Client: One tyrosine stands out on the target's helical face: it is the only aromatic residue at the site, with nonpolar side chains, an asparagine and a lysine nearby. The target is a DUF4806 domain-containing protein from Aphidinae, perhaps one domain of it, and the binder is a nanobody.
Target sequence: MDNRSNSAFPQPKLPASLVDLLPINSNKTLYAVESLLQVEGCIKNKEELVKDFLLLKIGNRHNSLNSAVTAIFDLCFERSYASIFSYHGKTKKSFKALGIFQVMQDTLSGRVNSPQDTDTITKVIINILKHAKK
Starting nanobody: QVQLVESGGGLVQAGGSLRLSCGASGTSVDDLIDGWYRQASGKQRELVASIILDDIILYADSVKGRFTISRDNAKNTVYLQMNSLKPEDTAVYYCKAIDTSTVEGPIYWGQGTQVTVSS

A model of the two together, with the target as the first chain:
């Protein structure tokens, strides 16, 4: 048998490898991330792993909510690929419905003190999606 | 349209083994077969095993160490090796595929194959 491995194919990776799929840049990576986040049952902690990764990456480096939202978006998505979304999903794929968007909101929750802050998050996302290009 | 064909189900005694296969047929672009789900009578369909990007494999906790998912890319076929079967593994097993060539990503389900594990 081989030296250290018993298999001709790669061994399964733990949930932490989900962050290795970021930023999302293709239909395949989108569905992989969403599958890992939206699996019912015994895999509930994957959302926390992504949230903790995002919190670590943004730290205290962003003085405004706008800047923090933009930074988190860019950690999660390549902008050229993000052109497939619209926020409400009327003409394109819905961004609002994504599991990764819920994780982004959870990550930002410590920066939200009013309904106006929630509106700011939405408006920043809408603007990014409107201007997403190749 | 794409059809997914499951095979390999059947009746087996506890402690036994079965190997399920899921292959795609029909007129379609290359499909990514995500893996296996199961539905026991009166329960919701649940994930059993998934193979993502040929490199990331996920198992339900209840099957870890007993079930092995693998993929033959040349045949576009996903396998589920089920060892040490228990009566609680009794269910209809479904394969799932997603067409990732399009933004909409249509989802296809097989018709299912019955697995029955007697004590």
């Amino acid at each position: 048998m081989d030296n250290r491995s018993n298999s001709a194919f790669p061994q399964p990776k733990l949930p932490a490898s989900l962050v290795d799929l970021l930023p999302i840049n293709s239909n395949k990576t989108l569905y992989a991330v969403e599958s890992l986040l939206q699996v019912e049952g015994c895999i509930k902690n994957k959302e926390e792993l992504v949230k903790d990764f995002l919190l670590l990456k943004i730290g205290n480096r962003h003085n405004s909510l706008n800047s923090a939202v933009t930074a988190i978006f860019d950690l999660c998505f390549e902008r050229s690929y993000a052109s497939i979304f619209s926020y409400h999903g009327k003409t394109k794929k819905s961004f609002k419905a994504l599991g990764i968007f819920q994780v982004m909101q959870d990550t930002l929750s410590g920066r939200v003190n009013s309904p106006q802050d929630t509106d700011t998050i939405t408006k920043v996302i809408i603007n990014i999606l409107k201007h997403a290009k190749k | 349209q794409v059809q997914l064909v499951e095979s390999g189900g059947g009746l087996v005694q506890a402690g036994g083994s079965l190997r399920l296969s899921c292959g795609a047929s029909g007129t379609s672009v290359d499909d990514l077969i995500d893996g296996w789900y199961r539905q026991a009578s009166g329960k919701q369909r649940e994930l059993v095993a998934s193979i993502i990007l040929d490199d990331i494999i996920l198992y339900a906790d209840s099957v870890k160490g007993r079930f092995t998912i693998s993929r033959d890319n040349a045949k576009n076929t996903v396998y589920l090796q089920m060892n040490s079967l228990k009566p609680e593994d009794t269910a209809v097993y479904y394969c799932k595929a997603i067409d990732t060539s399009t933004v909409e990503g249509p989802i296809y389900w097989g018709q299912g194959t019955q697995v029955t594990v007697s004590s």
How does the nanobody meet that tyrosine?

Consultant: It is the target's Tyr31. The binder's CDR3 surrounds it: Ile98 and Thr100 rest against it, while Val103 and Glu104 hydrogen-bond to it through their backbones. CDR2 supplies a greasy patch, Ile52, Leu53, Ile56 and Leu58, over the target's Leu21, Lys28, Ala32, Leu36 and Val39. Numbers simply run along each chain, not by an antibody scheme. The poses and binding effects discussed here are a structure prediction model's output, presumably reasonable guesses, and nothing has been measured.

Client: The first trial combines Asp30Ser in CDR1, Leu53Val in CDR2 and Ile107Glu in CDR3. What changes?

Consultant: In the parent, Asp30 and Ile107 have no lasting contact with the target, while Leu53 lies against Lys28 and Ala32. Together the edits are expected to help, so all three carry forward. Ser30 now makes a backbone hydrogen bond to Lys28, and the binder's Ile33 settles on Ala32. Against that, Val53 only grazes Ala32 and Thr100 loses its backbone bond to Asn27. Nothing here shows which edit deserves the credit.

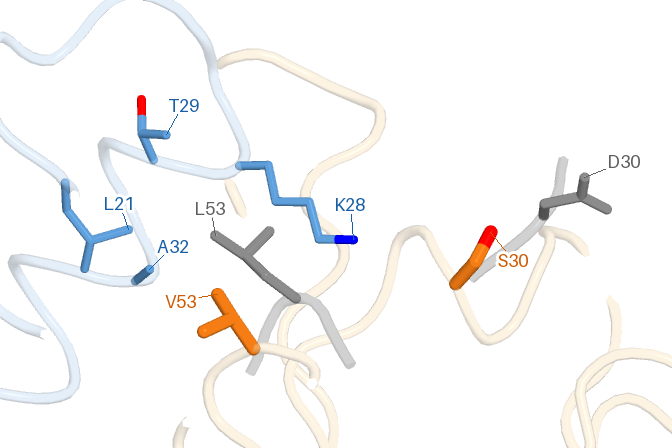
Close-up of Leu53Val and Asp30Ser, with old side chains gray, new ones orange, and the target's Leu21, Lys28, Thr29 and Ala32 blue. The close-ups each come from a single predicted structure, whose polar contacts are dashed; the text follows the consensus of the predictions, so the two can differ.

Client: Next come Ile52Leu in CDR2 with Thr100Ser and Val103Leu in CDR3. What is at stake?

Consultant: Ile52 sits against Ala32 and Leu36, and Thr100 against Lys28. Val103 touches Ile84 and Lys93 and bonds to Tyr31 through its backbone. This trial is expected to hurt badly, and the parent stays. The model no longer settles on a trustworthy pose, so there are no new contacts to read. The three swaps are chemically mild, and the contacts don't say which one matters.

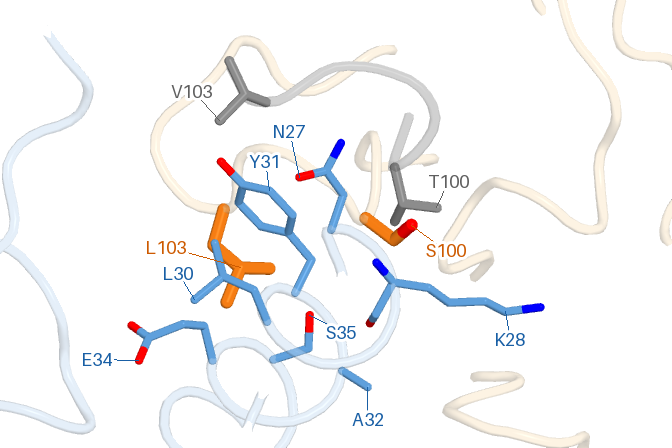
Val103Leu and Thr100Ser laid onto the earlier design's pose, near the target's Asn27, Lys28, Tyr31 and Ala32.

Client: Suppose position 103 changes alone, as Val103Ile?

Consultant: Val103 has the same role as before, touching Ile84 and Lys93 with a backbone bond to Tyr31. The edit is expected to make almost no difference, and the parent is kept. Ile103 keeps the bond and the Ile84 contact but lets go of Lys93. Both side chains are nonpolar and branched, which probably explains why one can stand in for the other.

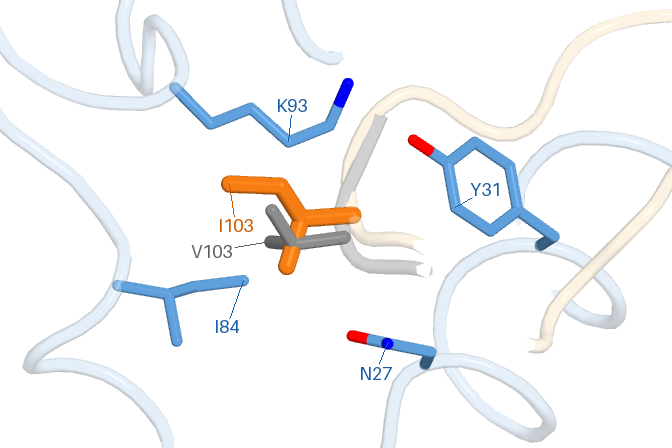
Close-up of Val103Ile with the target's Asn27, Tyr31, Ile84 and Lys93.

Client: What about Tyr59Trp in CDR2, together with Ser101Asp and Gly105Leu in CDR3?

Consultant: Tyr59 and Ser101 have only glancing contact, with the target's Cys42 and Asn27 respectively. Gly105 does more, through a backbone hydrogen bond to Tyr31. The combination is expected to hurt severely, leaving the parent unchanged. No reliable pose emerges, so the blame can't be divided among a larger aromatic, a new negative charge and a bulky replacement for glycine.

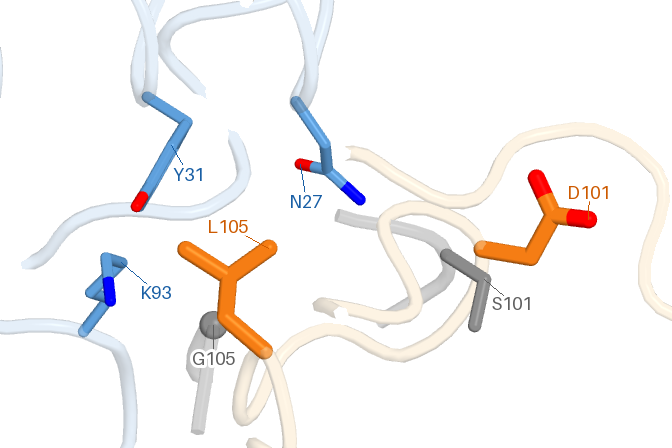
Close-up of Gly105Leu and Ser101Asp with the target's Asn27, Tyr31 and Lys93.

Client: Thr102Leu is a single edit in CDR3. What does Thr102 do?

Consultant: Its backbone hydrogen-bonds to the target's Asn27. The edit is expected to hurt a great deal, so Thr102 stays in the parent. The model loses its grip on the pose. A likely reason is that a larger, purely nonpolar side chain is a poor neighbor for polar Asn27.

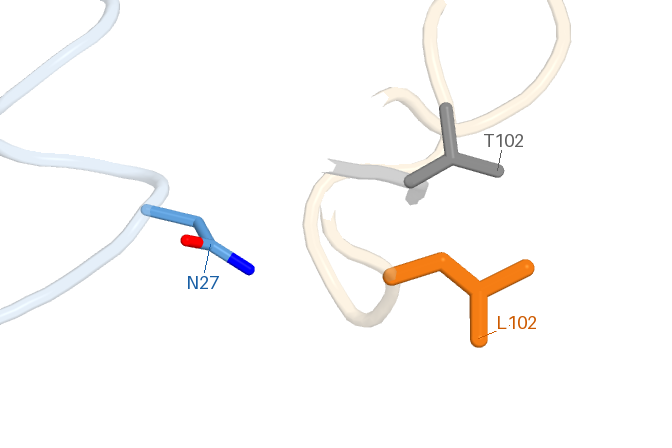
Close-up of Thr102Leu with the target's Asn27.

Client: Then Gly105Phe, which puts a large aromatic where there was no side chain?

Consultant: Gly105 offers its backbone bond to Tyr31. Replacing it is expected to leave binding about level, and the parent stands. The pose shifts, though. Phe105 lies against Asn27, Leu30 and Tyr31; Thr100 gains a backbone bond to Asn27, and Val103 one to Lys93. In exchange, the backbone bonds of Ser30 to Lys28 and Thr102 to Asn27 disappear, as does Ile33's contact with Ala32. The new aromatic contact probably pays for what is lost.

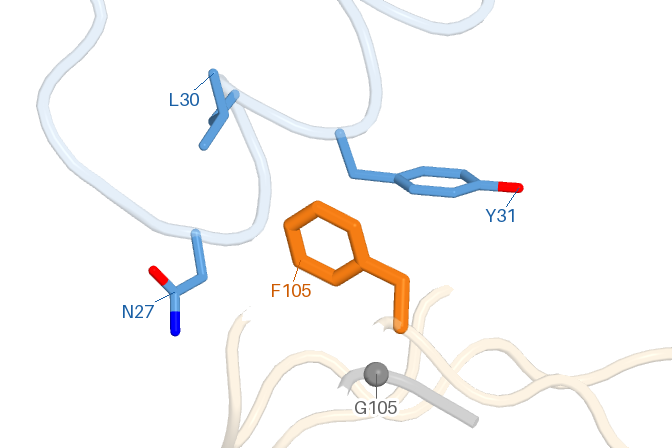
Close-up of Gly105Phe, with the old binder laid onto the new pose, beside the target's Asn27, Leu30 and Tyr31.

Client: Asp34Leu is in CDR1. Does Asp34 reach the target?

Consultant: Not in any lasting way. Even so, the edit is expected to help, and Leu34 joins the parent. Leu34 doesn't reach the target either, so the contacts leave the gain unexplained. The edit swaps a negative charge for a nonpolar side chain, and any benefit is presumably indirect.

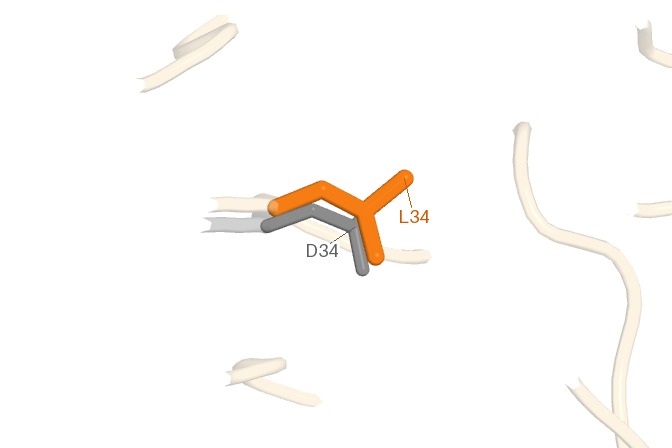
Close-up of Asp34Leu, where no target residue is close enough to be drawn.

Client: Back to position 30, with Ser30Thr?

Consultant: Ser30 holds Lys28 by a backbone hydrogen bond. Threonine there is expected to help, and it too is carried forward. The same bond remains and no other contact changes. Threonine keeps the hydroxyl and adds a methyl group, but the contacts don't show why that should matter.

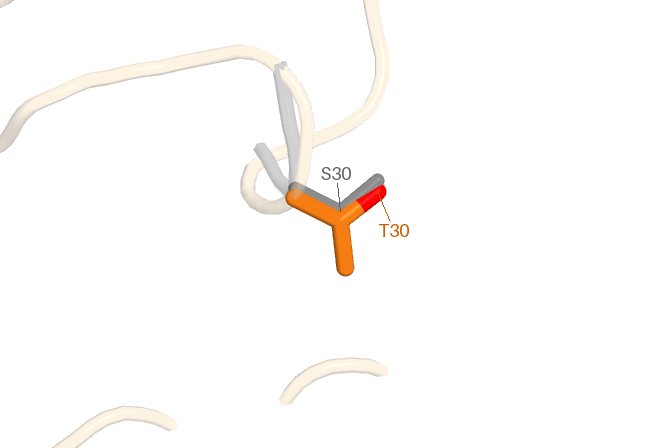
Close-up of Ser30Thr, where no target residue is close enough to be drawn.

Client: Now Ile52Phe in CDR2 with Ser101Asp and Glu104Asp in CDR3?

Consultant: Ile52 covers Ala32 and Leu36, Ser101 skims Asn27, and Glu104 bonds to Tyr31 through its backbone. Expect this trio to hurt badly; the parent is unaltered. Again the model can't place the binder with confidence. Ser101Asp has now been in two failing sets, but never alone, so its own effect remains open.

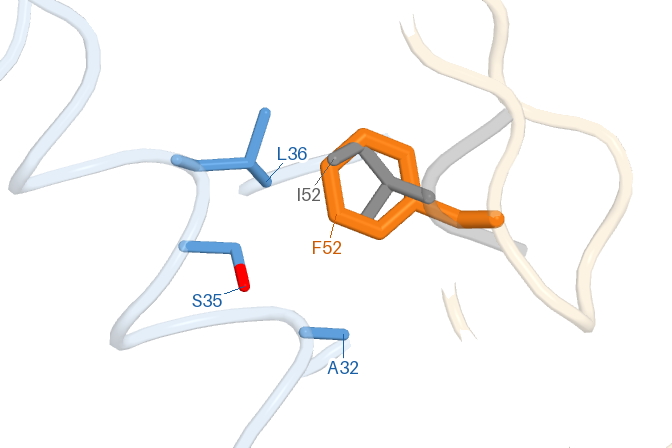
Ile52Phe laid onto the earlier design's pose, with the target's Ala32, Ser35 and Leu36.

Client: Thr102Ser revisits the residue whose backbone bonds to Asn27. What does it do?

Consultant: It is expected to be roughly neutral, so the parent keeps Thr102. Ser102 loses the steady bond and merely brushes Asn27 and Tyr31. Set beside Thr102Leu, this suggests that a small polar side chain is what position 102 needs, and that the bond itself adds little.

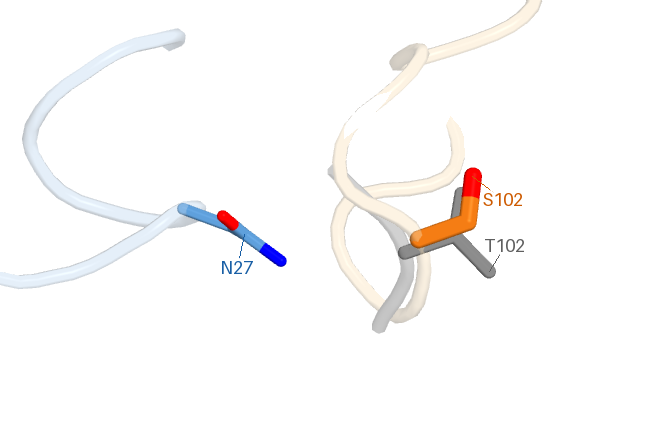
Close-up of Thr102Ser with the target's Asn27.

Client: And Ile52Trp, by itself?

Consultant: Ile52 rests on Ala32 and Leu36. Tryptophan is expected to hurt badly, and the parent holds. Yet Trp52 touches Ala32, Ser35 and Leu36, and both Ile33 and Val53 gain contact with Lys28. The cost falls on its neighbors: Ile56 comes away from Leu36, and Leu58 from Val39. The indole is probably too large for this spot and disturbs the nonpolar patch around it.

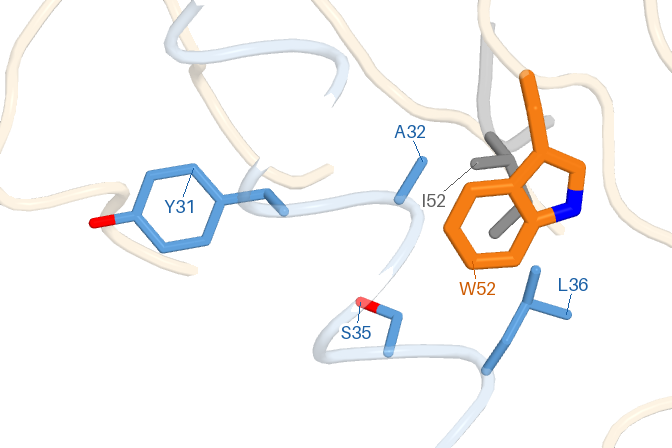
Close-up of Ile52Trp with the target's Tyr31, Ala32, Ser35 and Leu36.

Client: Ile56Val trims a CDR2 side chain slightly. What does Ile56 cover?

Consultant: It spans the target's Ser17, Leu21 and Leu36. The trim is expected to hurt, though less than the tryptophan does, and Ile56 remains in the parent. Val56 keeps only Leu36. Having one carbon fewer, it likely fills the nonpolar surface less well.

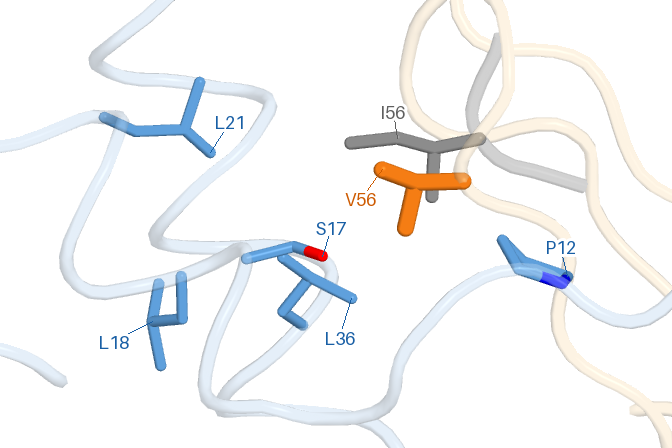
Close-up of Ile56Val with the target's Pro12, Ser17, Leu18, Leu21 and Leu36.

Client: Three CDR2 edits follow together: Ile52Tyr, Asp55Tyr and Leu58Lys?

Consultant: Ile52 meets Ala32 and Leu36, Leu58 meets Leu36 and Val39, and Asp55 has no lasting contact. The set is expected to do serious harm, and the parent doesn't change. The pose is not trustworthy. A charged lysine facing Leu36 and Val39 is a plausible problem, but the trial doesn't isolate it.

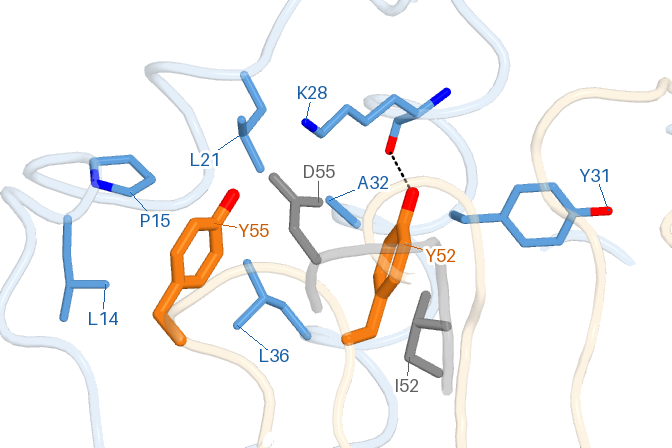
Close-up of Ile52Tyr and Asp55Tyr with the target's Leu21, Lys28, Tyr31, Ala32 and Leu36.

Client: How about Ile52Val with Thr100Leu and Gly105Thr?

Consultant: Ile52 has its usual place on Ala32 and Leu36, Thr100 touches Lys28 and Tyr31, and Gly105 makes its backbone bond to Tyr31. Combined, the edits are expected to hurt heavily, and the parent survives intact. With no dependable pose, the contacts can't separate the three.

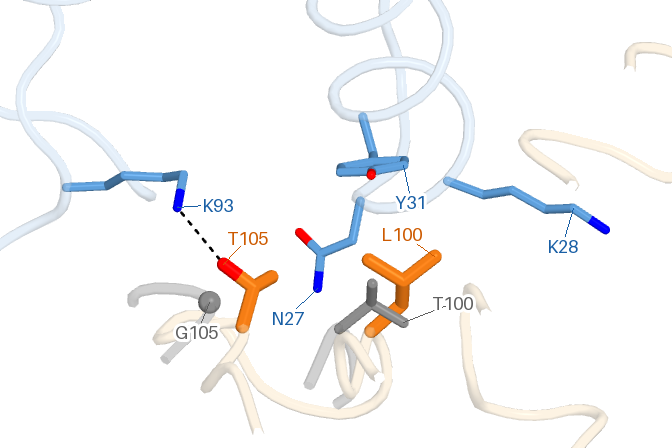
Close-up of Thr100Leu and Gly105Thr with the target's Asn27, Lys28, Tyr31 and Lys93.

Client: Leu58Phe, Thr100Ser and Gly105Leu come as another set. What do they replace?

Consultant: They replace Leu58's contact with Leu36 and Val39, Thr100's with Lys28 and Tyr31, and Gly105's backbone bond to Tyr31. Large harm is expected, so none is adopted. The model finds no convincing pose, and the cause can't be assigned.

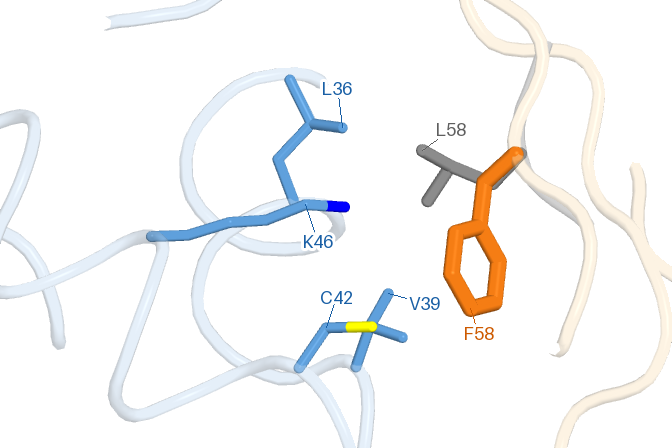
Leu58Phe laid onto the earlier design's pose, with the target's Leu36, Val39, Cys42 and Lys46.

Client: In CDR1, Ile33Leu only rearranges the same atoms. Does that matter?

Consultant: Ile33 lies against Tyr31 and Ala32. The edit is expected to hurt, and the parent keeps isoleucine. Leu33 touches the same two residues, while Val53 gains Leu21 and Val103 gains Lys93. The contacts, if anything, point the other way, so the loss goes unexplained.

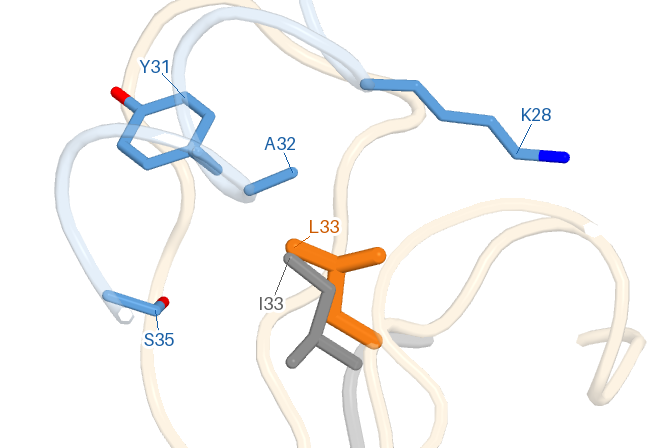
Close-up of Ile33Leu with the target's Lys28, Tyr31, Ala32 and Ser35.

Client: And Gly105Ser, a much smaller change than phenylalanine?

Consultant: Gly105's backbone bond to Tyr31 is again what is at risk. Serine is expected to hurt badly, and the parent remains. The bond goes, and Ser105 just grazes Asn27. Glu104 also loses its backbone bond to Tyr31, Ile33 leaves Ala32 and Ile52 leaves Leu36. Unlike phenylalanine, serine probably offers too little contact to make up for the losses.

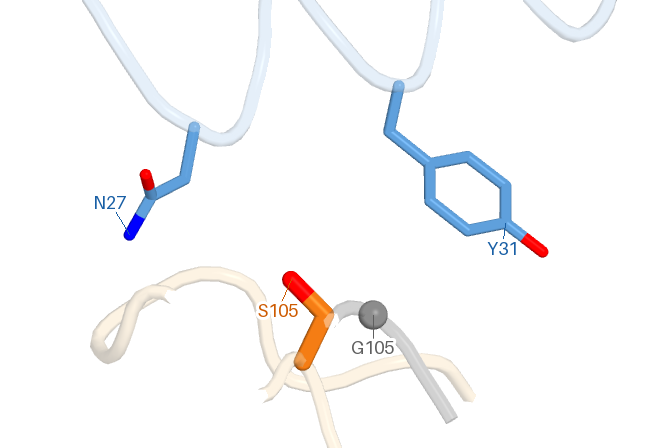
Close-up of Gly105Ser with the target's Asn27 and Tyr31.

Client: Which design is the overall best, then?

Consultant: It is the parent as it now stands, with Asp30Thr, Asp34Leu, Leu53Val and Ile107Glu relative to the start. It is expected to bind far better than the starting nanobody, though confidence in its interface is only moderate.
Final nanobody: QVQLVESGGGLVQAGGSLRLSCGASGTSVTDLILGWYRQASGKQRELVASIIVDDIILYADSVKGRFTISRDNAKNTVYLQMNSLKPEDTAVYYCKAIDTSTVEGPEYWGQGTQVTVSS

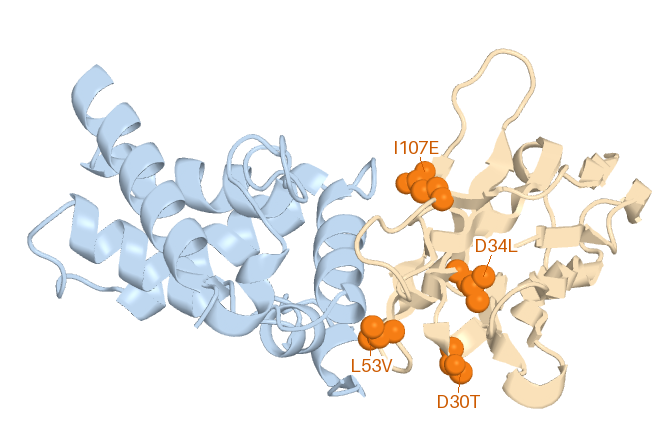
The whole final complex, with the target pale blue, the binder pale orange, and the side chains that differ from the start shown as orange spheres.

Client: What does this target want from a binder?

Consultant: The predictions favor a nonpolar CDR2 patch over Ala32, Leu36 and Val39. Isoleucine suits position 52, where tryptophan alone is too much, and position 56, where valine falls short. Leucine serves at 58; lysine and phenylalanine there fail only in mixed sets. In CDR1, they favor isoleucine at 33, threonine at 30 and leucine at 34, the last without touching the target.

Around Tyr31 and Asn27, CDR3 works largely through its backbone. Position 102 wants a small hydroxyl side chain, not leucine. Position 103 accepts valine or isoleucine. Position 105 favors glycine, tolerates phenylalanine and suffers with serine. Thr100 and Glu104 are best kept, though their replacements are tested only in company. Ile98 and Leu47, which rest on Tyr31 and Val39, are never varied, so their importance is inferred from contacts alone. Above all, avoid oversized side chains at 52 and greasy bulk beside Asn27 at 102, and don't assume that more contacts mean better predicted binding.